Nanobody substitutions against a bacterial STAS domain-containing protein

The target is a STAS domain-containing protein from bacteria.

Target sequence: MNKPVECHIRVDPPWLMINPVGYFAEALGKKLTESVKAVNLQGLKYVIFDFSEAPVVNSNGLAALIDICENLQDTHHLEIGFCKMSNLVLEAFQIAGMNQVGTLFATVEEAKAYFGS

Starting nanobody, numbered sequentially along the chain: QVQLQESGGGLVQAGGSLRLSCAASGTSLSIYNVGWYRQAPGKEREFVATIDRRDRTDYADSVKGRFTISRDNAKNTVYLQMNSLKPEDTAVYYCAVTLFAGTRNEEYYDYWGQGTQVTVSS

Co-folded model of the target and the binder:
């Protein structure tokens, strides 16, 4: 039986914190899209994704992630950070050029320091 | 395979200047953040400076105001301009690359150069 996918979101202005949980494929991508659309973005400047509980991504999940991030940047002017990626996710992100979509960080703390400076 | 080669080290009198270069091959430095570290004999390797792929910089307190890191992606090279050199700056200087922005933690750096010796005489 497949594990359920979740997308935990915490709004802490100026931060939008997103913690996807599970296999980052089509189902989690759809969950993420729906979850982000429900968020009031007023007062937010930064989005931080914490991948500590999403250790694997496939092309469908990655396409969904890219689409969401580009919308947040282009339409809402939010800066994007990706944190705590597994080696597999990091490799997929490198191949996909995700460093042009957002900034890669080892830790959430370093991302907050980078953006808050 | 990513390869990094430092150059520009040497012997210089206190108060002098040197410019170190870190040339990359096997990859484009435009996808990496670059750091400089140094190690004096008998001491632990220490952070000196970083530049991320968006040209944001960070410096150790001991070198701030004297050292400047810069990048030339067309030459696939990063530089460390070292001014007002002091004997305590004597060390082997290493460049290294990471995909992560904003980190001083050397464990996140994936590829390292062989180092170049800088010696500052009093």

All structures and binding effects here are inferred by computation, not observed in experiments.

The first step is R54L in the nanobody's CDR2, where the arginine hydrogen-bonds to target T103 and the backbone of target N99. It ranks about level with the starting design, which remains the template. Leucine only grazes target T103 and Y114, so the arginine's bonds seem dispensable in this background.

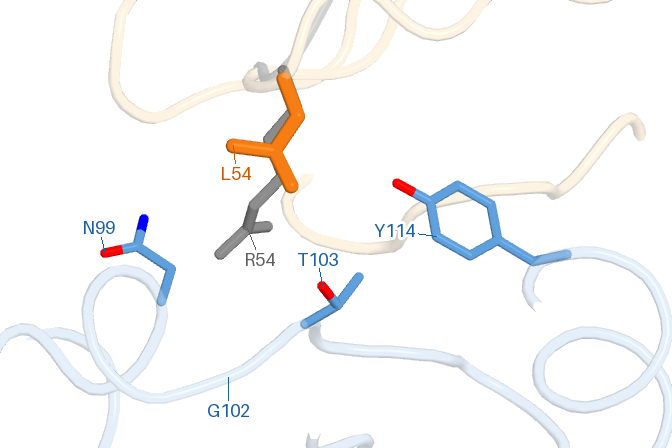
R54L beside target N99, G102, T103 and Y114, with the old side chain gray, the new one orange and target residues blue. These views use one predicted model apiece and draw its polar contacts as dashes; the text counts only contacts that most of the models share.

R104P/Y108F changes CDR3, where R104 brushes target E110 and Y108 rests against target A106. The pair scores far below the template. Both new residues keep similar contacts, while binder R54 loses its bond to target T103. Proline may strain the loop, or the lost positive charge near E110 may matter, but neither substitution is tested alone.

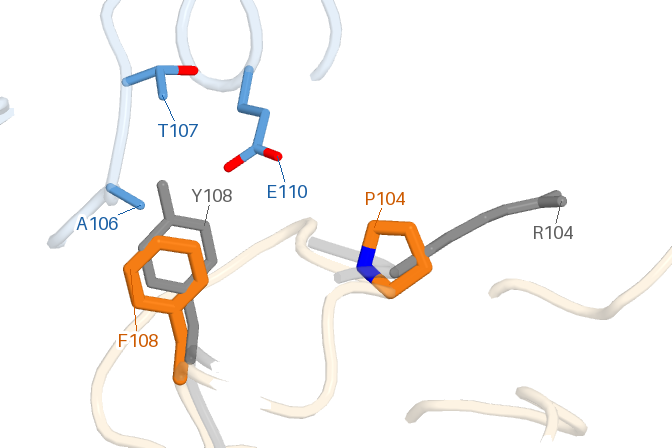
R104P/Y108F with target A106, T107 and E110.

L99F/T103K also falls in CDR3. Binder L99 lies against target L90 and Q94, and binder T103 hydrogen-bonds to target E110. Binding is predicted to weaken sharply, and the model cannot place the nanobody reliably. Phenylalanine could crowd the target helix, or lysine could be too long to replace threonine's bond despite its complementary charge.

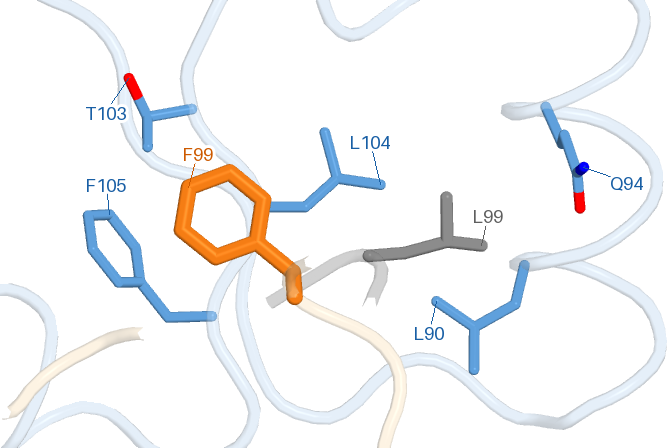
L99F with target L90, Q94, T103, L104 and F105.

L99N puts a polar amide in place of that same leucine next to target L90 and Q94. The score is essentially unchanged, and the template stays. The asparagine only skims target Q94 and L104, which suggests that the leucine's hydrophobic packing contributes little.

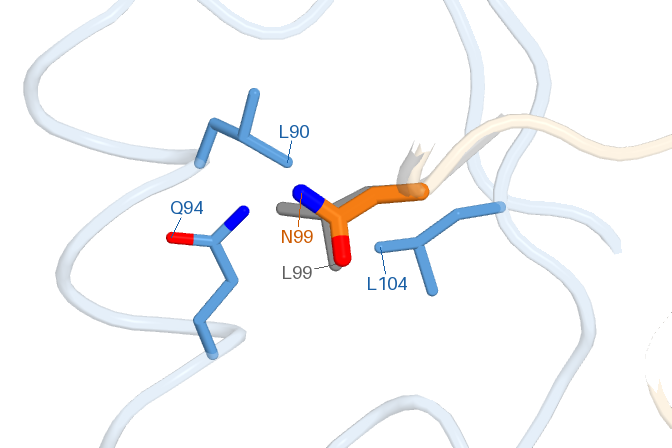
L99N with target L90, Q94 and L104.

Y32G/L99V removes a CDR1 tyrosine that lightly touches target Q94 and shortens the leucine beside target L90 and Q94. This is computed to be neutral and is not kept. Glycine has no stable contact, while valine preserves the leucine's packing. Neither original side chain appears essential.

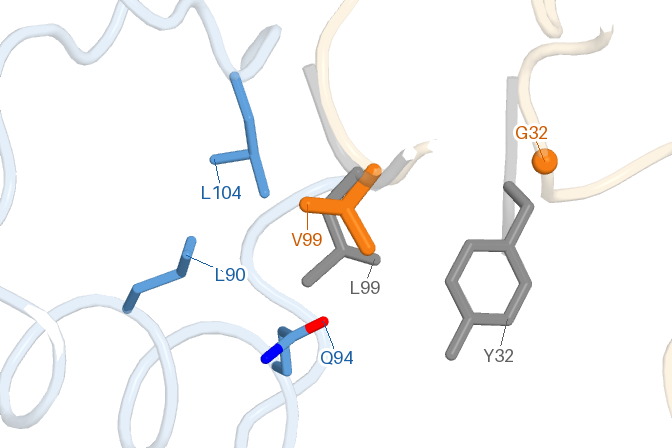
Y32G/L99V with target L90, Q94 and L104.

R53S replaces a CDR2 arginine that leans on target N99 and hydrogen-bonds to its backbone. It ranks alongside the template, which stays in place. Serine makes no lasting contact, so whatever the arginine gains may be offset by the cost of ordering and desolvating a long, charged side chain.

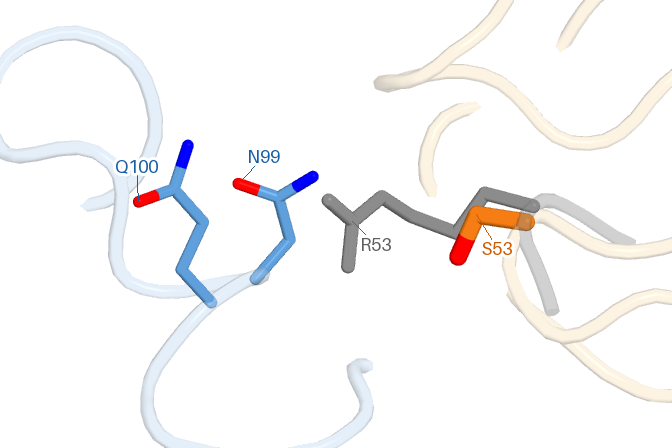
R53S with target N99 and Q100.

Y108N exchanges the CDR3 ring resting on target A106 for a small amide. It ranks better and becomes the template. Asparagine only brushes target A106 and E110, and binder R54 loses its bond to target T103, so the contacts do not explain the gain. A smaller polar residue may simply let the loop settle more easily.

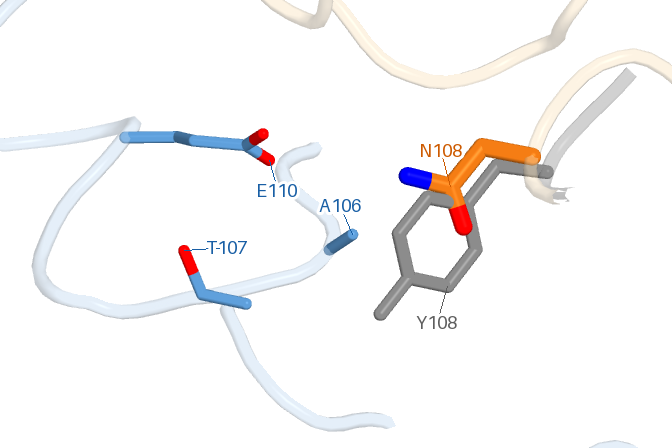
Y108N with target A106, T107 and E110.

D52S/R56K changes the CDR2 residues around target Y114. D52 packs against and hydrogen-bonds to that tyrosine, while R56 lies against it and bonds to its backbone and to target S117. The pair is predicted to strengthen binding and is carried forward. Serine retains the aspartate's contacts, and lysine retains the arginine's while also packing on S117 and bonding to its backbone. A neutral hydroxyl may be cheaper to bury than a carboxylate, and lysine may fit the target's chain end better, but the credit cannot be divided.

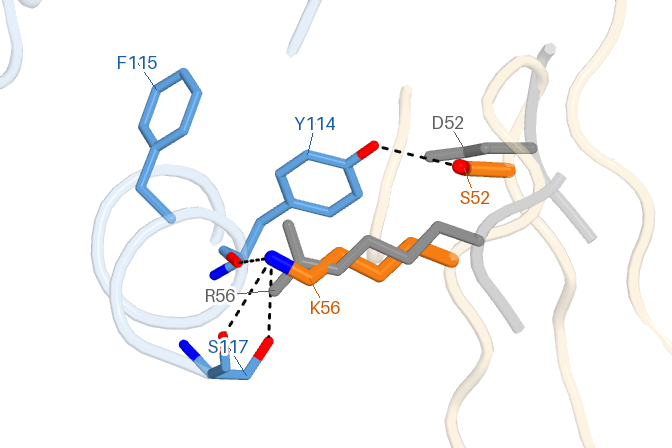
D52S/R56K with target Y114, F115 and S117.

R53M returns to the arginine that packs on target N99 and bonds to its backbone. The variant scores above the template and replaces it. Methionine keeps the packing without the bond. Relative to the previous template, the backbone of binder I31 gains a hydrogen bond to target N99, and binder R54 gains bonds to the backbone of target N99 and G102. Methionine plausibly supplies packing that serine could not, without arginine's charge next to R54, although serine was tried in an earlier background.

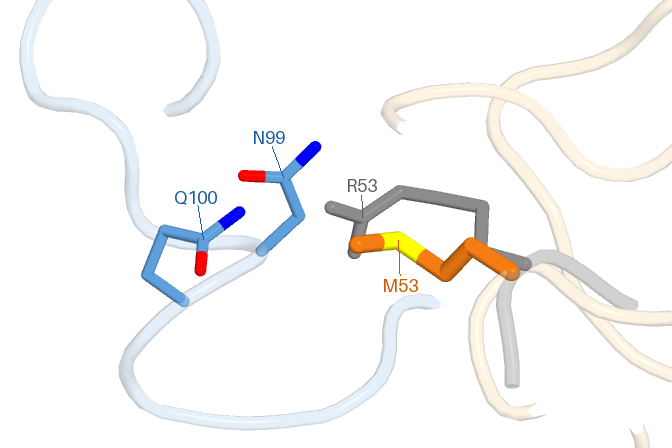
R53M with target N99 and Q100.

I31A trims a CDR1 residue whose backbone hydrogen-bonds to target N99. The model finds it about as likely to bind, and the template keeps isoleucine. Alanine only grazes N99 and the bond is gone, suggesting that this contact is peripheral.

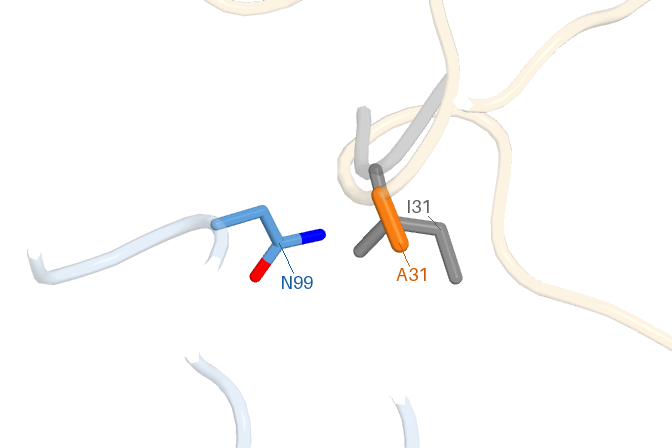
I31A with target N99.

A101M enlarges a CDR3 residue that sits against target F105 and Y114 and forms a backbone-to-backbone hydrogen bond with target L104. It is computed to be strongly unfavorable. Methionine keeps those contacts and reaches target T103, and binder Y32 gains a bond to target Q94. However, binder S52 loses both its bond and its packing with Y114, and binder R54 loses its bond to the backbone of target N99. The extra bulk probably pushes CDR2 away from the target.

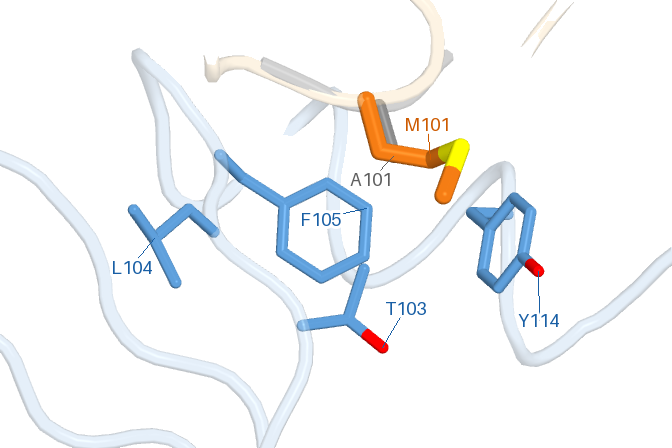
A101M with target T103, L104, F105 and Y114.

S52T adds a methyl group to the serine that packs against and hydrogen-bonds to target Y114. It ranks much worse, with no dependable binding arrangement. Threonine still has a hydroxyl, so shape is the likely problem. Serine and aspartate both fit here, and neither branches at the beta carbon.

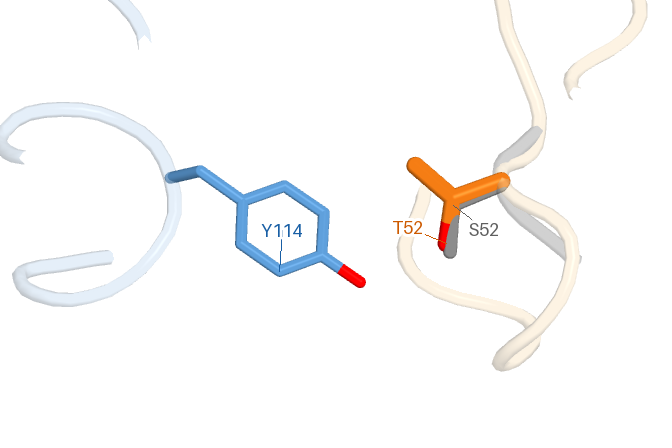
S52T laid onto the template's pose, with target Y114.

R54H/K56L replaces two positive residues in CDR2. In this template, R54 hydrogen-bonds to target T103 and the backbone of target N99 and G102, while K56 packs on target Y114 and S117 and bonds to their backbones. The pair is less likely to bind, by the model. Histidine only skims target T103 and Y114, and leucine keeps just the Y114 packing. The lost hydrogen bonds are a plausible cause, though either position could be responsible.

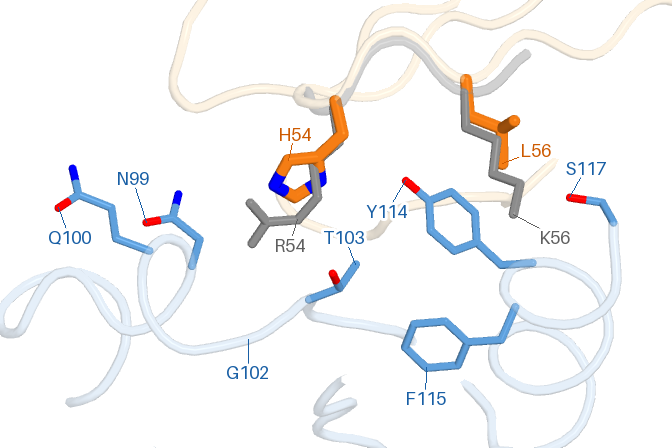
R54H/K56L with target N99, G102, T103, Y114 and S117.

G102K adds a long side chain to a CDR3 glycine that lies just within reach of target E110 and Y114. The score falls far below the template's, and no trustworthy complex emerges. The nearby glutamate might seem to invite a lysine, but there may be no room, or the loop may need a backbone conformation that glycine adopts most easily.

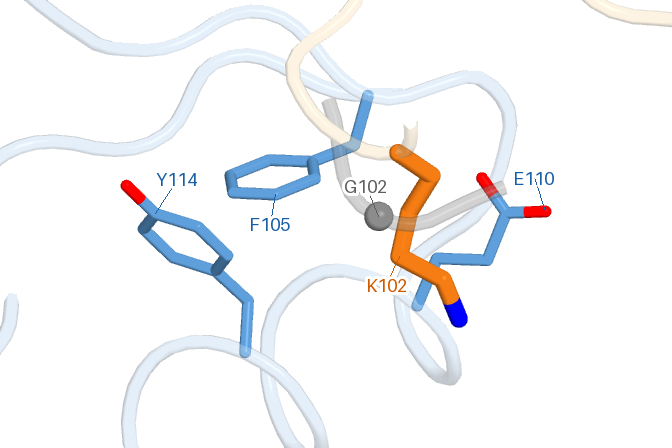
G102K with target F105, E110 and Y114.

F100S removes the CDR3 ring that nestles against target L90, L104, F105 and A106. It is predicted to weaken binding greatly, and the nanobody no longer docks convincingly. Serine cannot cover this hydrophobic patch, so the phenylalanine is probably a central anchor.

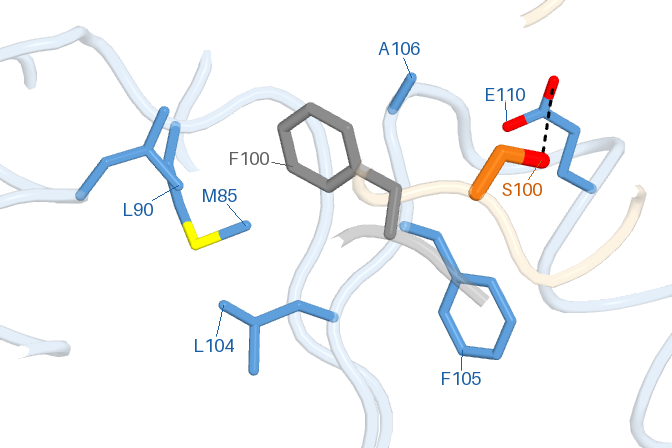
F100S with target M85, L90, L104, F105 and A106.

R54N/K56Y again replaces the arginine bonded to target N99, G102 and T103 and the lysine bonded to target Y114 and S117. This combination ranks far worse than the template. Asparagine makes only glancing contact with target T103 and Y114, while tyrosine packs on Y114 and S117 without hydrogen bonds. Packing alone seems a poor substitute for long, positive donors reaching the target backbone.

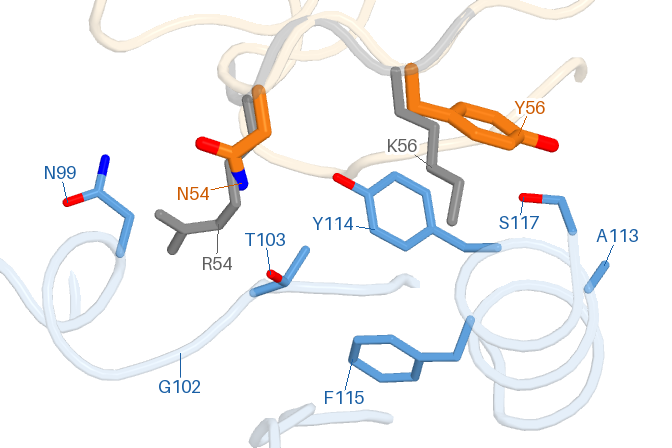
R54N/K56Y with target N99, G102, T103, Y114 and S117.

R54H/N108H swaps that same hydrogen-bonding arginine and the CDR3 asparagine that brushes target A106 and E110. The result is computed to be unfavorable. H54 only grazes target N99, T103 and Y114, H108 packs on A106, and binder K56 loses its packing and backbone bond with target S117. R54 may matter more now than when leucine replaced it at no apparent cost, but restoring a ring at 108 could also account for the drop.

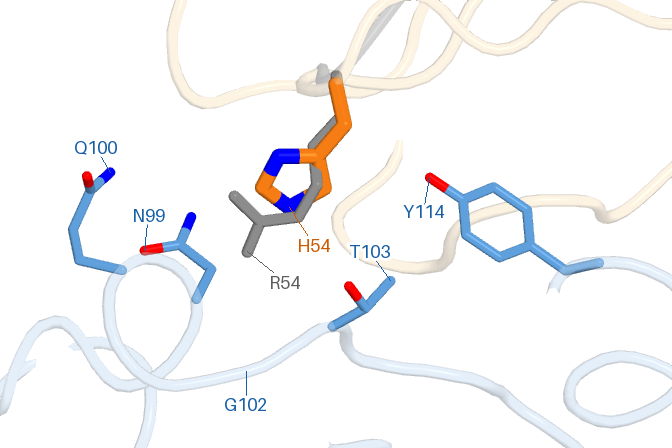
R54H with target N99, Q100, G102, T103 and Y114.

The best design overall carries D52S/R53M/R56K/Y108N. It ranks far better than the starting nanobody, and its interface is predicted with confidence.

Final sequence: QVQLQESGGGLVQAGGSLRLSCAASGTSLSIYNVGWYRQAPGKEREFVATISMRDKTDYADSVKGRFTISRDNAKNTVYLQMNSLKPEDTAVYYCAVTLFAGTRNEENYDYWGQGTQVTVSS

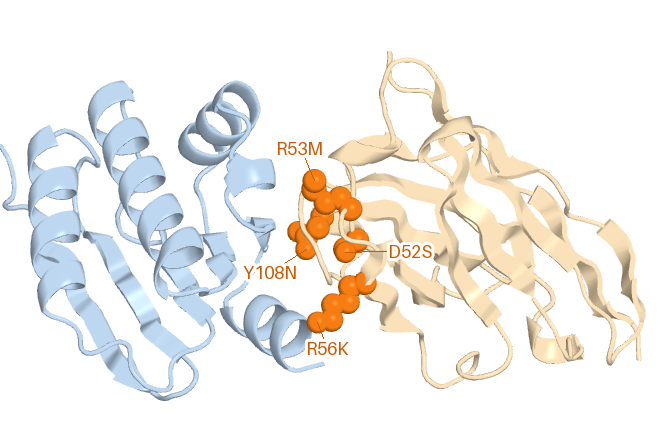
The final complex, with the target pale blue, the binder pale orange and side chains that differ from the start as orange spheres.

Against this target, the predictions favor a close-fitting CDR3 along the L104 and F105 strand. Binder position 100 wants a large hydrophobic side chain, here phenylalanine, to cover target L90, L104, F105 and A106. Small residues suit the positions after it, with A101 pairing with the target's L104 backbone and binder G102 following. Binder T103 supplies a hydrogen bond to target E110, and position 108 does better with asparagine than tyrosine.

In CDR2, the model favors a small hydroxyl at 52 against target Y114 and an uncharged methionine at 53 against target N99. Long, positive donors at 54 and 56 reach the target backbone at N99 and G102 and at Y114 and S117, respectively, although the evidence for keeping them comes from paired substitutions. Binder positions 31, 32 and 99 tolerate the smaller or more polar residues tried.

The predictions argue against bulk at binder 101 or 102, beta branching at 52, losing the ring at 100, and replacing R54 and K56 together. R104P/Y108F and L99F/T103K are also best avoided, though the responsible substitution in each pair remains unknown.